# Reshaping a nanobody against an acyl carrier protein

One serine defines an acyl carrier protein: it follows an aspartate at the start of a helix and typically bears the arm that carries acyl chains. Our target is such a protein from Streptosporangiales, and our binder is a nanobody. Every structure and binding effect described here is computed, not measured.

Target: MSPSEENVTAELMTFVRTRFLDGDPGGELEETSPLLEWGVLDSINSAVLLTFLNERWGDDVDLETIAARDFATVRGIAAMICARSAYPRSATSRSSSATS

Starting nanobody: EVQLVESGGGLVQPGGSLRLSCAASGVTFRPNAIGWFRQAPGKGREFVATHSNEGGGVRTNYADSVKGRFTISRDNAGNSVYLQMNSLRAEDTAVYYCLFLDLDFSPGGYFRRYWGQGTQVTVSS

Backbone model:
Amino acid sequence: MSPSEENVTAELMTFVRTRFLDGDPGGELEETSPLLEWGVLDSINSAVLLTFLNERWGDDVDLETIAARDFATVRGIAAMICARSAYPRSATSRSSSATS
Amino acid sequence: EVQLVESGGGLVQPGGSLRLSCAASGVTFRPNAIGWFRQAPGKGREFVATHSNEGGGVRTNYADSVKGRFTISRDNAGNSVYLQMNSLRAEDTAVYYCLFLDLDFSPGGYFRRYWGQGTQVTVSS
Repeated sequence: MSPSEENVTAELMTFVRTRFLDGDPGGELEETSPLLEWGVLDSINSAVLLTFLNERWGDDVDLETIAARDFATVRGIAAMICARSAYPRSATSRSSSATS
Repeated sequence: EVQLVESGGGLVQPGGSLRLSCAASGVTFRPNAIGWFRQAPGKGREFVATHSNEGGGVRTNYADSVKGRFTISRDNAGNSVYLQMNSLRAEDTAVYYCLFLDLDFSPGGYFRRYWGQGTQVTVSS
């Protein structure tokens, strides 16, 4: 499995903990924590997070449109980034399917 | 469908002031954020300020480099946002871009980013 998903998850956990939760002194954040339901990701925090994602991974990953459901947890965001990273040659991927 | 038109840039002396405007059309009235980013020659886009009216009131956020000097505001009647820039410095020289976030938090919703064309701000004596 991709080691980058674990690394992306760890980076995102640090970012959310630091930028939105004052370091998470209670240790309550988990990668499955429901960020939208907790109110952590309001409009401003979503803007900040989307900007970070684009700065960190935007050269390799198209982040112009993101499904809200993919934004609900750190795990979901990391999975989305890794899945979109598998598209760097999407035409090549389709050609491989067609030849099989 | 969302269109953003920036205006108000120009040449200004250090210590001077400018007011940037961003007019948005084709937007929805879901929870949205509008903001300003800037790009100096040879650099990436840098966050400047955002404005959101979600969560029971007006919320703003500023980059540390502009706090106390820049003020973002949003017009009550529509989808325009303003950036009042005071005490301008040479390092504020950049193309300033308006950013609109169309955030649909519903289960089938999407988050989308829209950028304007940019307006040049040059701070020079």

Numbering runs sequentially along each chain, without an antibody scheme. Each variant alters the nanobody and is compared with the reference, the best design so far.

## Threonine 50 to isoleucine, phenylalanine 111 to serine

Problem: What happens when CDR2 gains a hydrophobic side chain and CDR3 loses one?

Solution: Predicted binding is about the same, so the start remains the reference. Ile50 packs against target Ile44, which threonine only grazed. Ser111 keeps the backbone hydrogen bond to target Ile66 but loses the ring's packing against Ala68 and Phe71. Gain and loss may cancel.

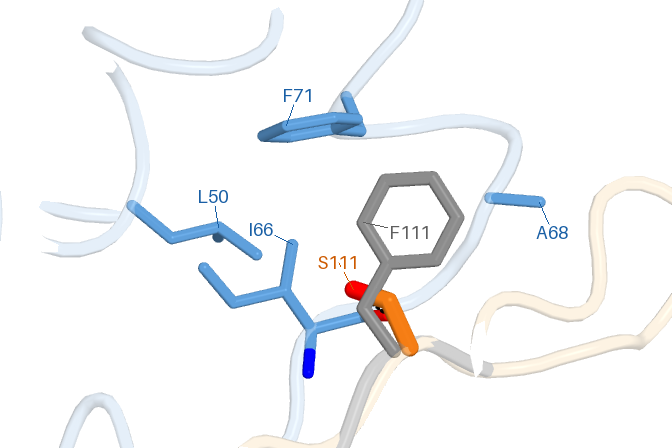
Phenylalanine 111 to serine near target Ile66, Ala68 and Phe71, with the old side chain gray, the new one orange and the target blue. Each close-up shows one of several predicted models, with close polar atoms joined by dashes; a bond that most other predictions lack is treated as absent in the text.

## Phenylalanine 105 to methionine, phenylalanine 111 to tyrosine

Problem: Can these CDR3 rings become a flexible chain and a phenol?

Solution: The variant is inferior by the score and cannot be placed confidently. In the reference, Phe105 rests on target Leu36, and Phe111 on target Ala68 and Phe71. Either substitution could disturb this nonpolar packing.

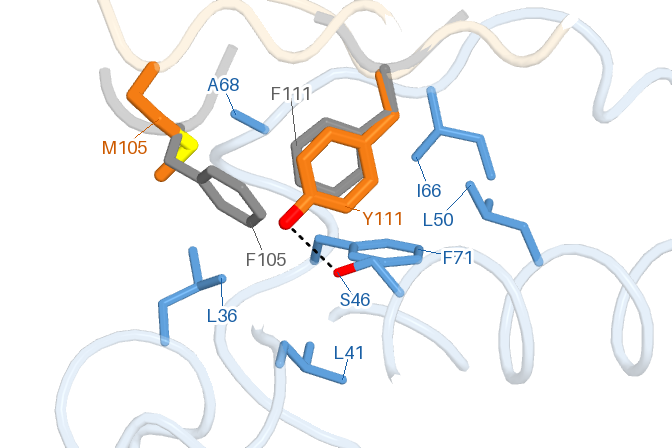
Phenylalanine 105 to methionine and phenylalanine 111 to tyrosine, near target Leu36, Ala68 and Phe71.

## Glycine 109 to serine

Problem: How does CDR3 respond to a small side chain here?

Solution: Predicted binding is weaker, with no reliable pose. Gly109 forms a backbone hydrogen bond with target Ala68, an approach that may need glycine's small size or flexibility.

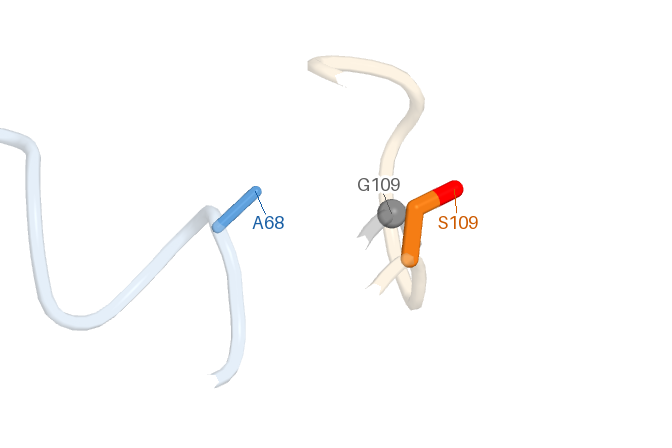
Glycine 109 to serine beside target Ala68.

## Alanine 33 to asparagine, leucine 101 to lysine

Problem: What does added polarity do in CDR1 and CDR3?

Solution: The pair is computed to be unfavorable, and the pose becomes uncertain. Ala33 originally touches target Ser43, while Leu101 covers target Ala47. Crowding the serine or burying a charge could each be responsible.

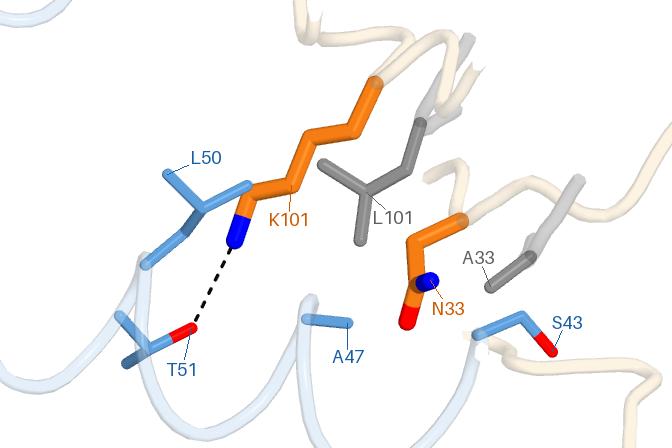
Alanine 33 to asparagine and leucine 101 to lysine, near target Ser43 and Ala47.

## Tyrosine 110 to phenylalanine

Problem: Does this CDR3 hydroxyl matter?

Solution: The score is essentially unchanged, and the reference stays. Both rings lie against target Thr65 and Ala67, suggesting that the hydroxyl adds little.

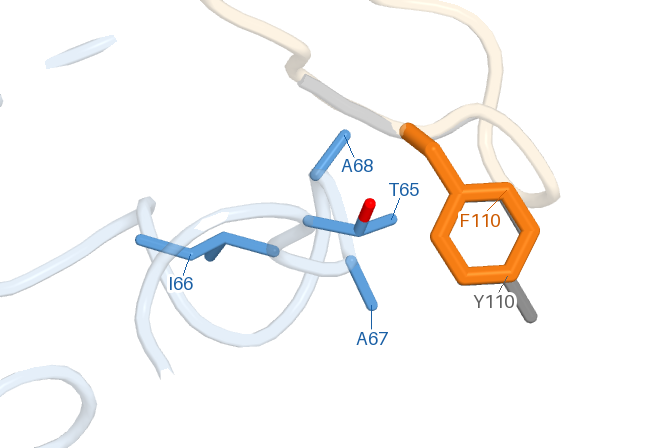
Tyrosine 110 to phenylalanine beside target Thr65 and Ala67.

## Glutamate 54 to tyrosine

Problem: Can an aromatic ring replace this CDR2 acid?

Solution: The modelled interface deteriorates, leaving no dependable pose. Glu54 sits against target Asp42 and hydrogen bonds to both the backbone and side chain of Ser43. A carboxylate suits the exposed amides at a helix's start, and tyrosine probably cannot imitate it.

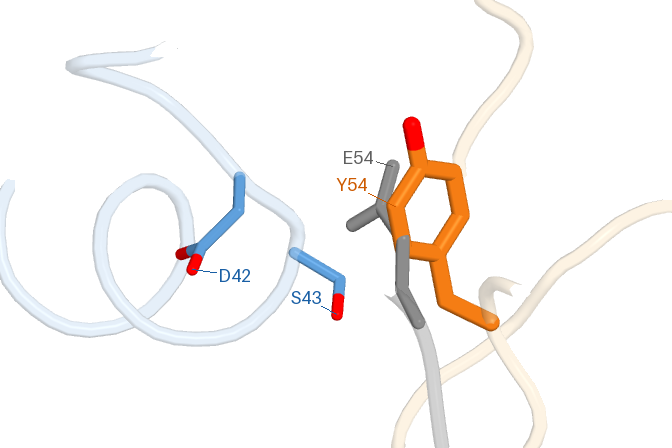
Glutamate 54 to tyrosine near target Asp42 and Ser43.

## Arginine 59 to histidine

Problem: What follows from a shorter, mostly neutral side chain in CDR2?

Solution: Predicted binding holds level, and the reference stands. The salt bridge to target Asp42 disappears, while His59 and the nanobody's Asn61 pack against target Ile44, perhaps compensating.

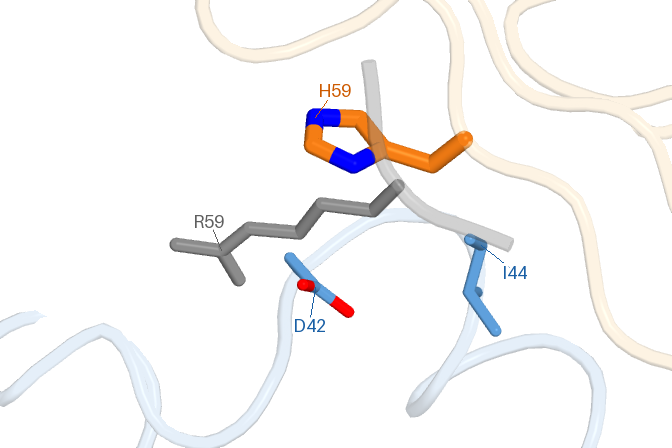
Arginine 59 to histidine near target Asp42 and Ile44.

## Phenylalanine 111 to leucine

Problem: How does a branched aliphatic side chain compare with this CDR3 ring?

Solution: The variant is superior by the score and becomes the reference. Leu111 retains the backbone bond to target Ile66 and the contacts with Ala68 and Phe71, and now packs against Ile66 too. The nanobody's Phe105 also reaches target Phe71. Leucine appears to fit this hydrophobic patch more comfortably.

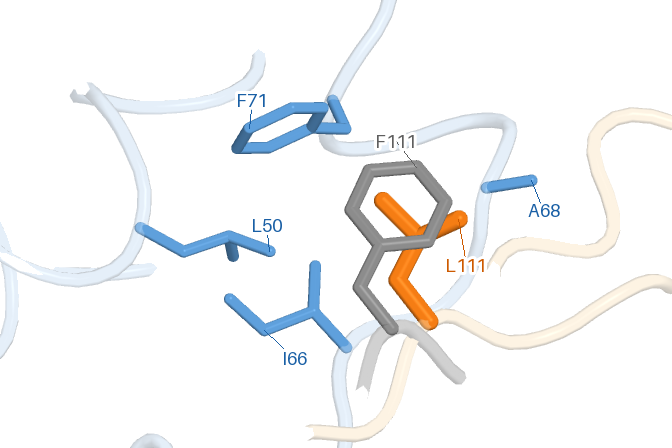
Phenylalanine 111 to leucine among target Ile66, Ala68 and Phe71.

## Leucine 101 to isoleucine

Problem: Does the branch point of this CDR3 side chain matter?

Solution: Predicted binding is weaker. Ile101 keeps target Ala47 and adds Leu50, but the nanobody's Phe105 loses target Phe71. Branching next to the backbone may nudge the loop out of position.

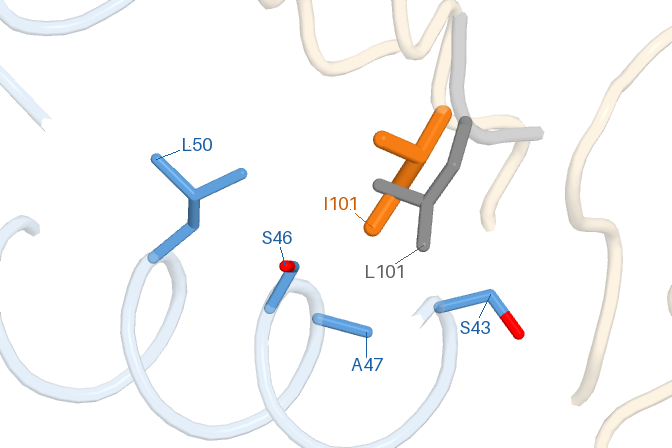
Leucine 101 to isoleucine near target Ala47 and Leu50.

## Leucine 111 to alanine

Problem: What happens when this side chain shrinks to a methyl group?

Solution: The substitution is computed to be unfavorable. The backbone bond to target Ile66 survives, but packing against Ile66, Ala68 and Phe71 goes. That packing probably underlies leucine's advantage.

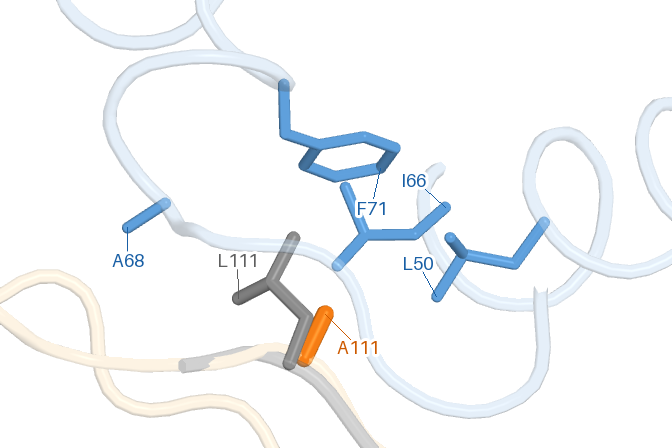
Leucine 111 to alanine near target Ile66, Ala68 and Phe71.

## Serine 52 to threonine, arginine 113 to isoleucine

Problem: What do beta-branched residues do at these CDR2 and CDR3 positions?

Solution: The score barely moves, and neither is kept. Thr52, like serine, only brushes the target. Arg113 packs against target Leu50 and Asn54 and bonds to the Leu63 backbone; isoleucine keeps Leu50 and pairs its backbone with Glu64. The nanobody's Arg59 loses its salt bridge.

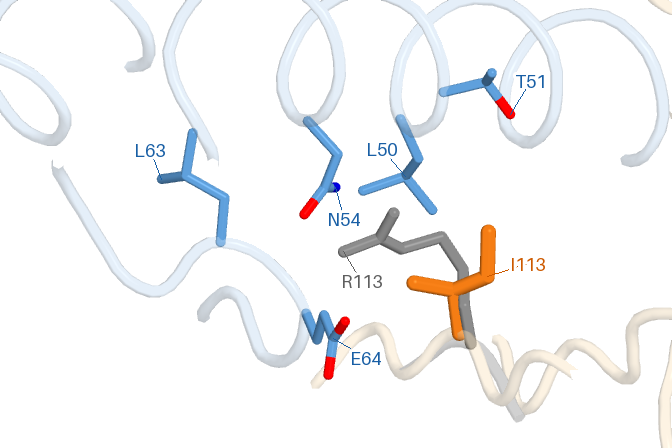
Arginine 113 to isoleucine near target Leu50, Asn54, Leu63 and Glu64.

## Aspartate 104 to glutamate

Problem: What difference does one methylene make in CDR3?

Solution: Predicted binding is far weaker, and no trustworthy pose emerges. Asp104 scarcely meets target Ala68, so contacts do not explain this. It may help shape the loop.

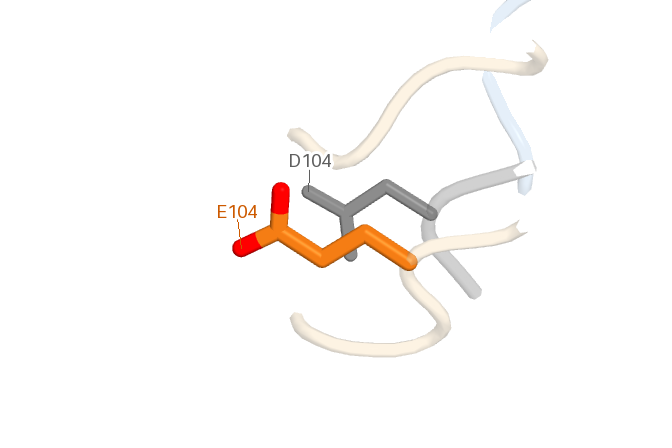
Aspartate 104 to glutamate, with no target residue close enough to draw.

## Arginine 59 to leucine, leucine 101 to tyrosine

Problem: How do an uncharged CDR2 residue and a new CDR3 ring combine?

Solution: The pair is computed to be neutral, leaving the reference in place. Leu59 trades the salt bridge with target Asp42 for packing against Ile44. Tyr101 still covers target Ala47 and hydrogen bonds to Thr51, so this position seems to have room for a ring.

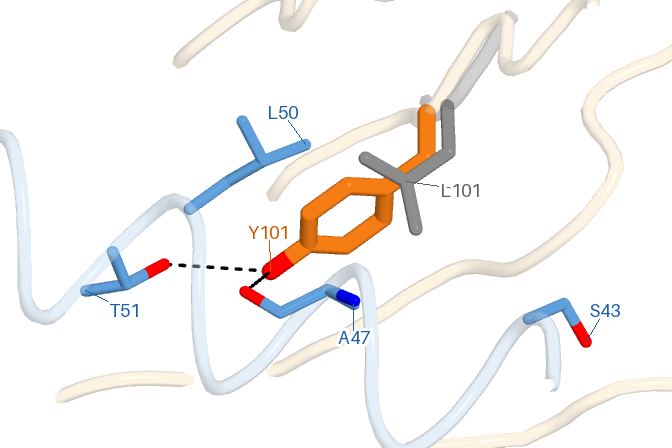
Leucine 101 to tyrosine near target Ala47 and Thr51.

## Leucine 103 to phenylalanine

Problem: What does a broader side chain do in the middle of CDR3?

Solution: The modelled interface improves, making this the new reference. Leucine packs only against target Ser43, whereas phenylalanine also spans Ser46, Ala47 and Leu50. The small residues on this helix face probably leave a shallow surface that suits a flat ring.

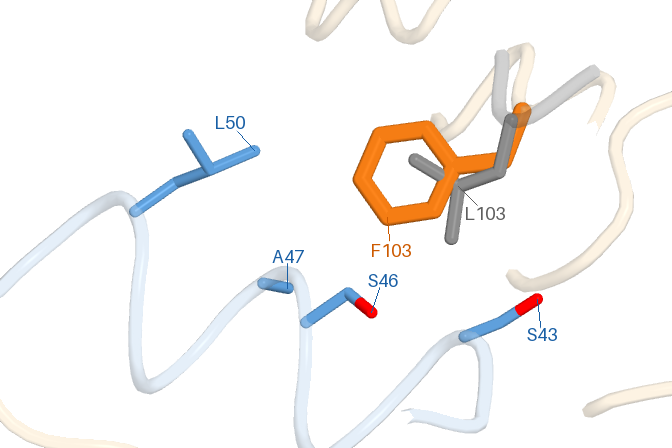
Leucine 103 to phenylalanine against target Ser43, Ser46, Ala47 and Leu50.

## Leucine 111 to tyrosine, arginine 112 to histidine

Problem: How do neighboring rings fare late in CDR3?

Solution: The variant is far inferior by the score, with no confident placement. In the reference, Leu111 contacts target Ile66 and Phe71, and Arg112 lies against target Thr65. Tyr111 again accompanies a lost pose, though it is never tested alone.

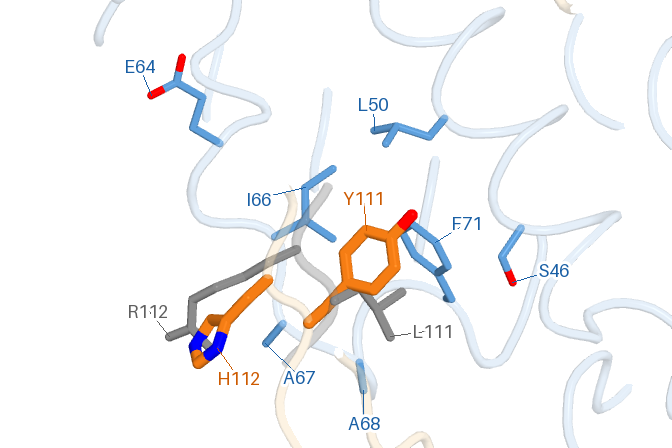
Leucine 111 to tyrosine and arginine 112 to histidine, near target Glu64, Ile66 and Phe71.

## Arginine 113 to threonine

Problem: What does a short polar residue do at the end of CDR3?

Solution: Predicted binding is weaker. Arginine's packing against target Leu50 and its bond to the Leu63 backbone give way to glancing contacts with Leu50 and Glu64. In this pose, threonine seems too short.

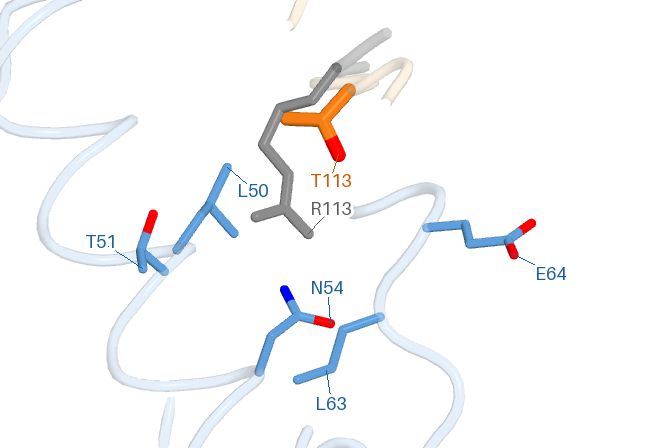
Arginine 113 to threonine near target Leu50, Leu63 and Glu64.

## Valine 58 to glycine, arginine 113 to threonine

Problem: How does the same threonine behave alongside a glycine in CDR2?

Solution: The pair is computed to be favorable and becomes the reference. The pose shifts, and Thr113 exchanges arginine's contacts for a backbone bond with target Glu64. Framework Phe37 gains target Asn54 and Glu55, and framework Phe47 gains target Thr51, while Phe103 loses target Leu50.

Position 58 makes no steady contact before or after. Since threonine alone is unfavorable, glycine may act indirectly by loosening CDR2, but it is not tested separately.

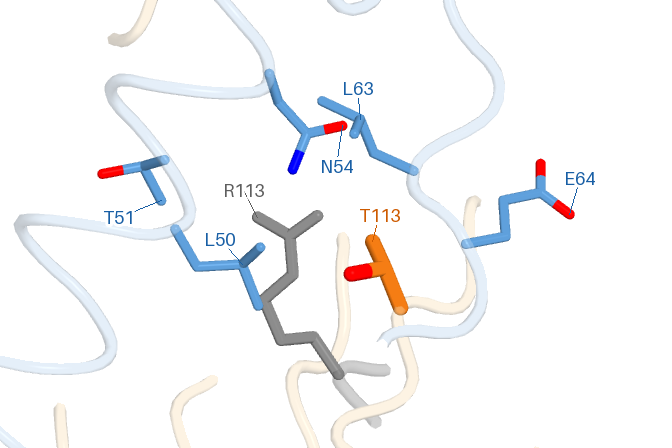
Arginine 113 to threonine, in the variant with Gly58, near target Leu50 and Glu64.

## Leucine 99 to glutamine, phenylalanine 103 to tyrosine

Problem: What do an amide and a hydroxyl bring to CDR3?

Solution: The modelled interface deteriorates sharply. Gln99, like leucine, only skims the target. Tyr103 bonds to the target's Ser43 backbone but leaves Ser46 and Ala47, and the newly gained framework contacts vanish. The hydrogen bond seems a poor exchange for that packing, although either substitution could be responsible.

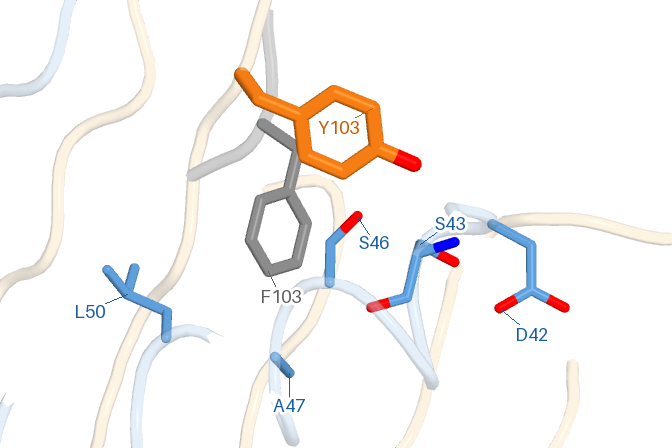
Phenylalanine 103 to tyrosine near target Ser43, Ser46 and Ala47.

## The resulting design

The best design carries Gly58, Phe103, Leu111 and Thr113. It is far superior to the start by the score, and its predicted interface is confident.

Final nanobody: EVQLVESGGGLVQPGGSLRLSCAASGVTFRPNAIGWFRQAPGKGREFVATHSNEGGGGRTNYADSVKGRFTISRDNAGNSVYLQMNSLRAEDTAVYYCLFLDFDFSPGGYLRTYWGQGTQVTVSS

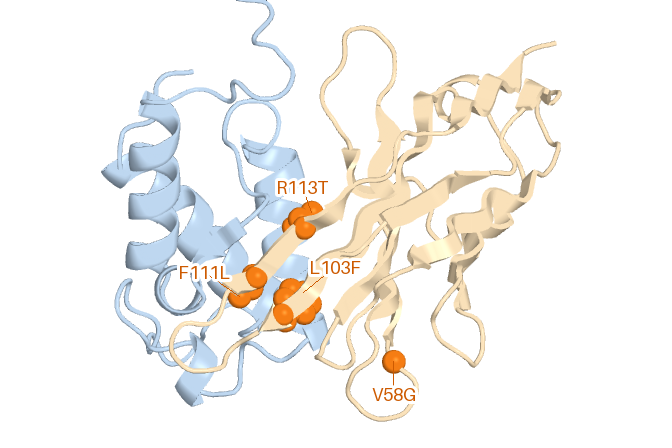
The final complex, with the target pale blue, the nanobody pale orange and side chains that differ from the start as orange spheres.

## What this target wants

Around target Ser43, the predictions favor hydrogen bonding from the nanobody's Glu54 and a nonpolar ring at position 103 lying along the helix. Leu101 covers target Ala47 and Leu50, Phe105 meets target Leu36, and framework Phe37 and Phe47 extend the interface to target Thr51.

Along the target strand from Glu64 to Ala68, they favor backbone pairing through Gly109, Leu111 and Thr113, with leucine filling the patch by target Phe71. Thr113 is favorable only in company with Gly58. Position 110 accepts either ring tried, and position 59 can do without its charge.

The predictions argue against enlarging Gly109, lengthening Asp104, or placing tyrosine at 54, isoleucine at 101 or alanine at 111. Lysine at 101 and tyrosine at 103 or 111 also look risky, though that evidence comes only from paired substitutions.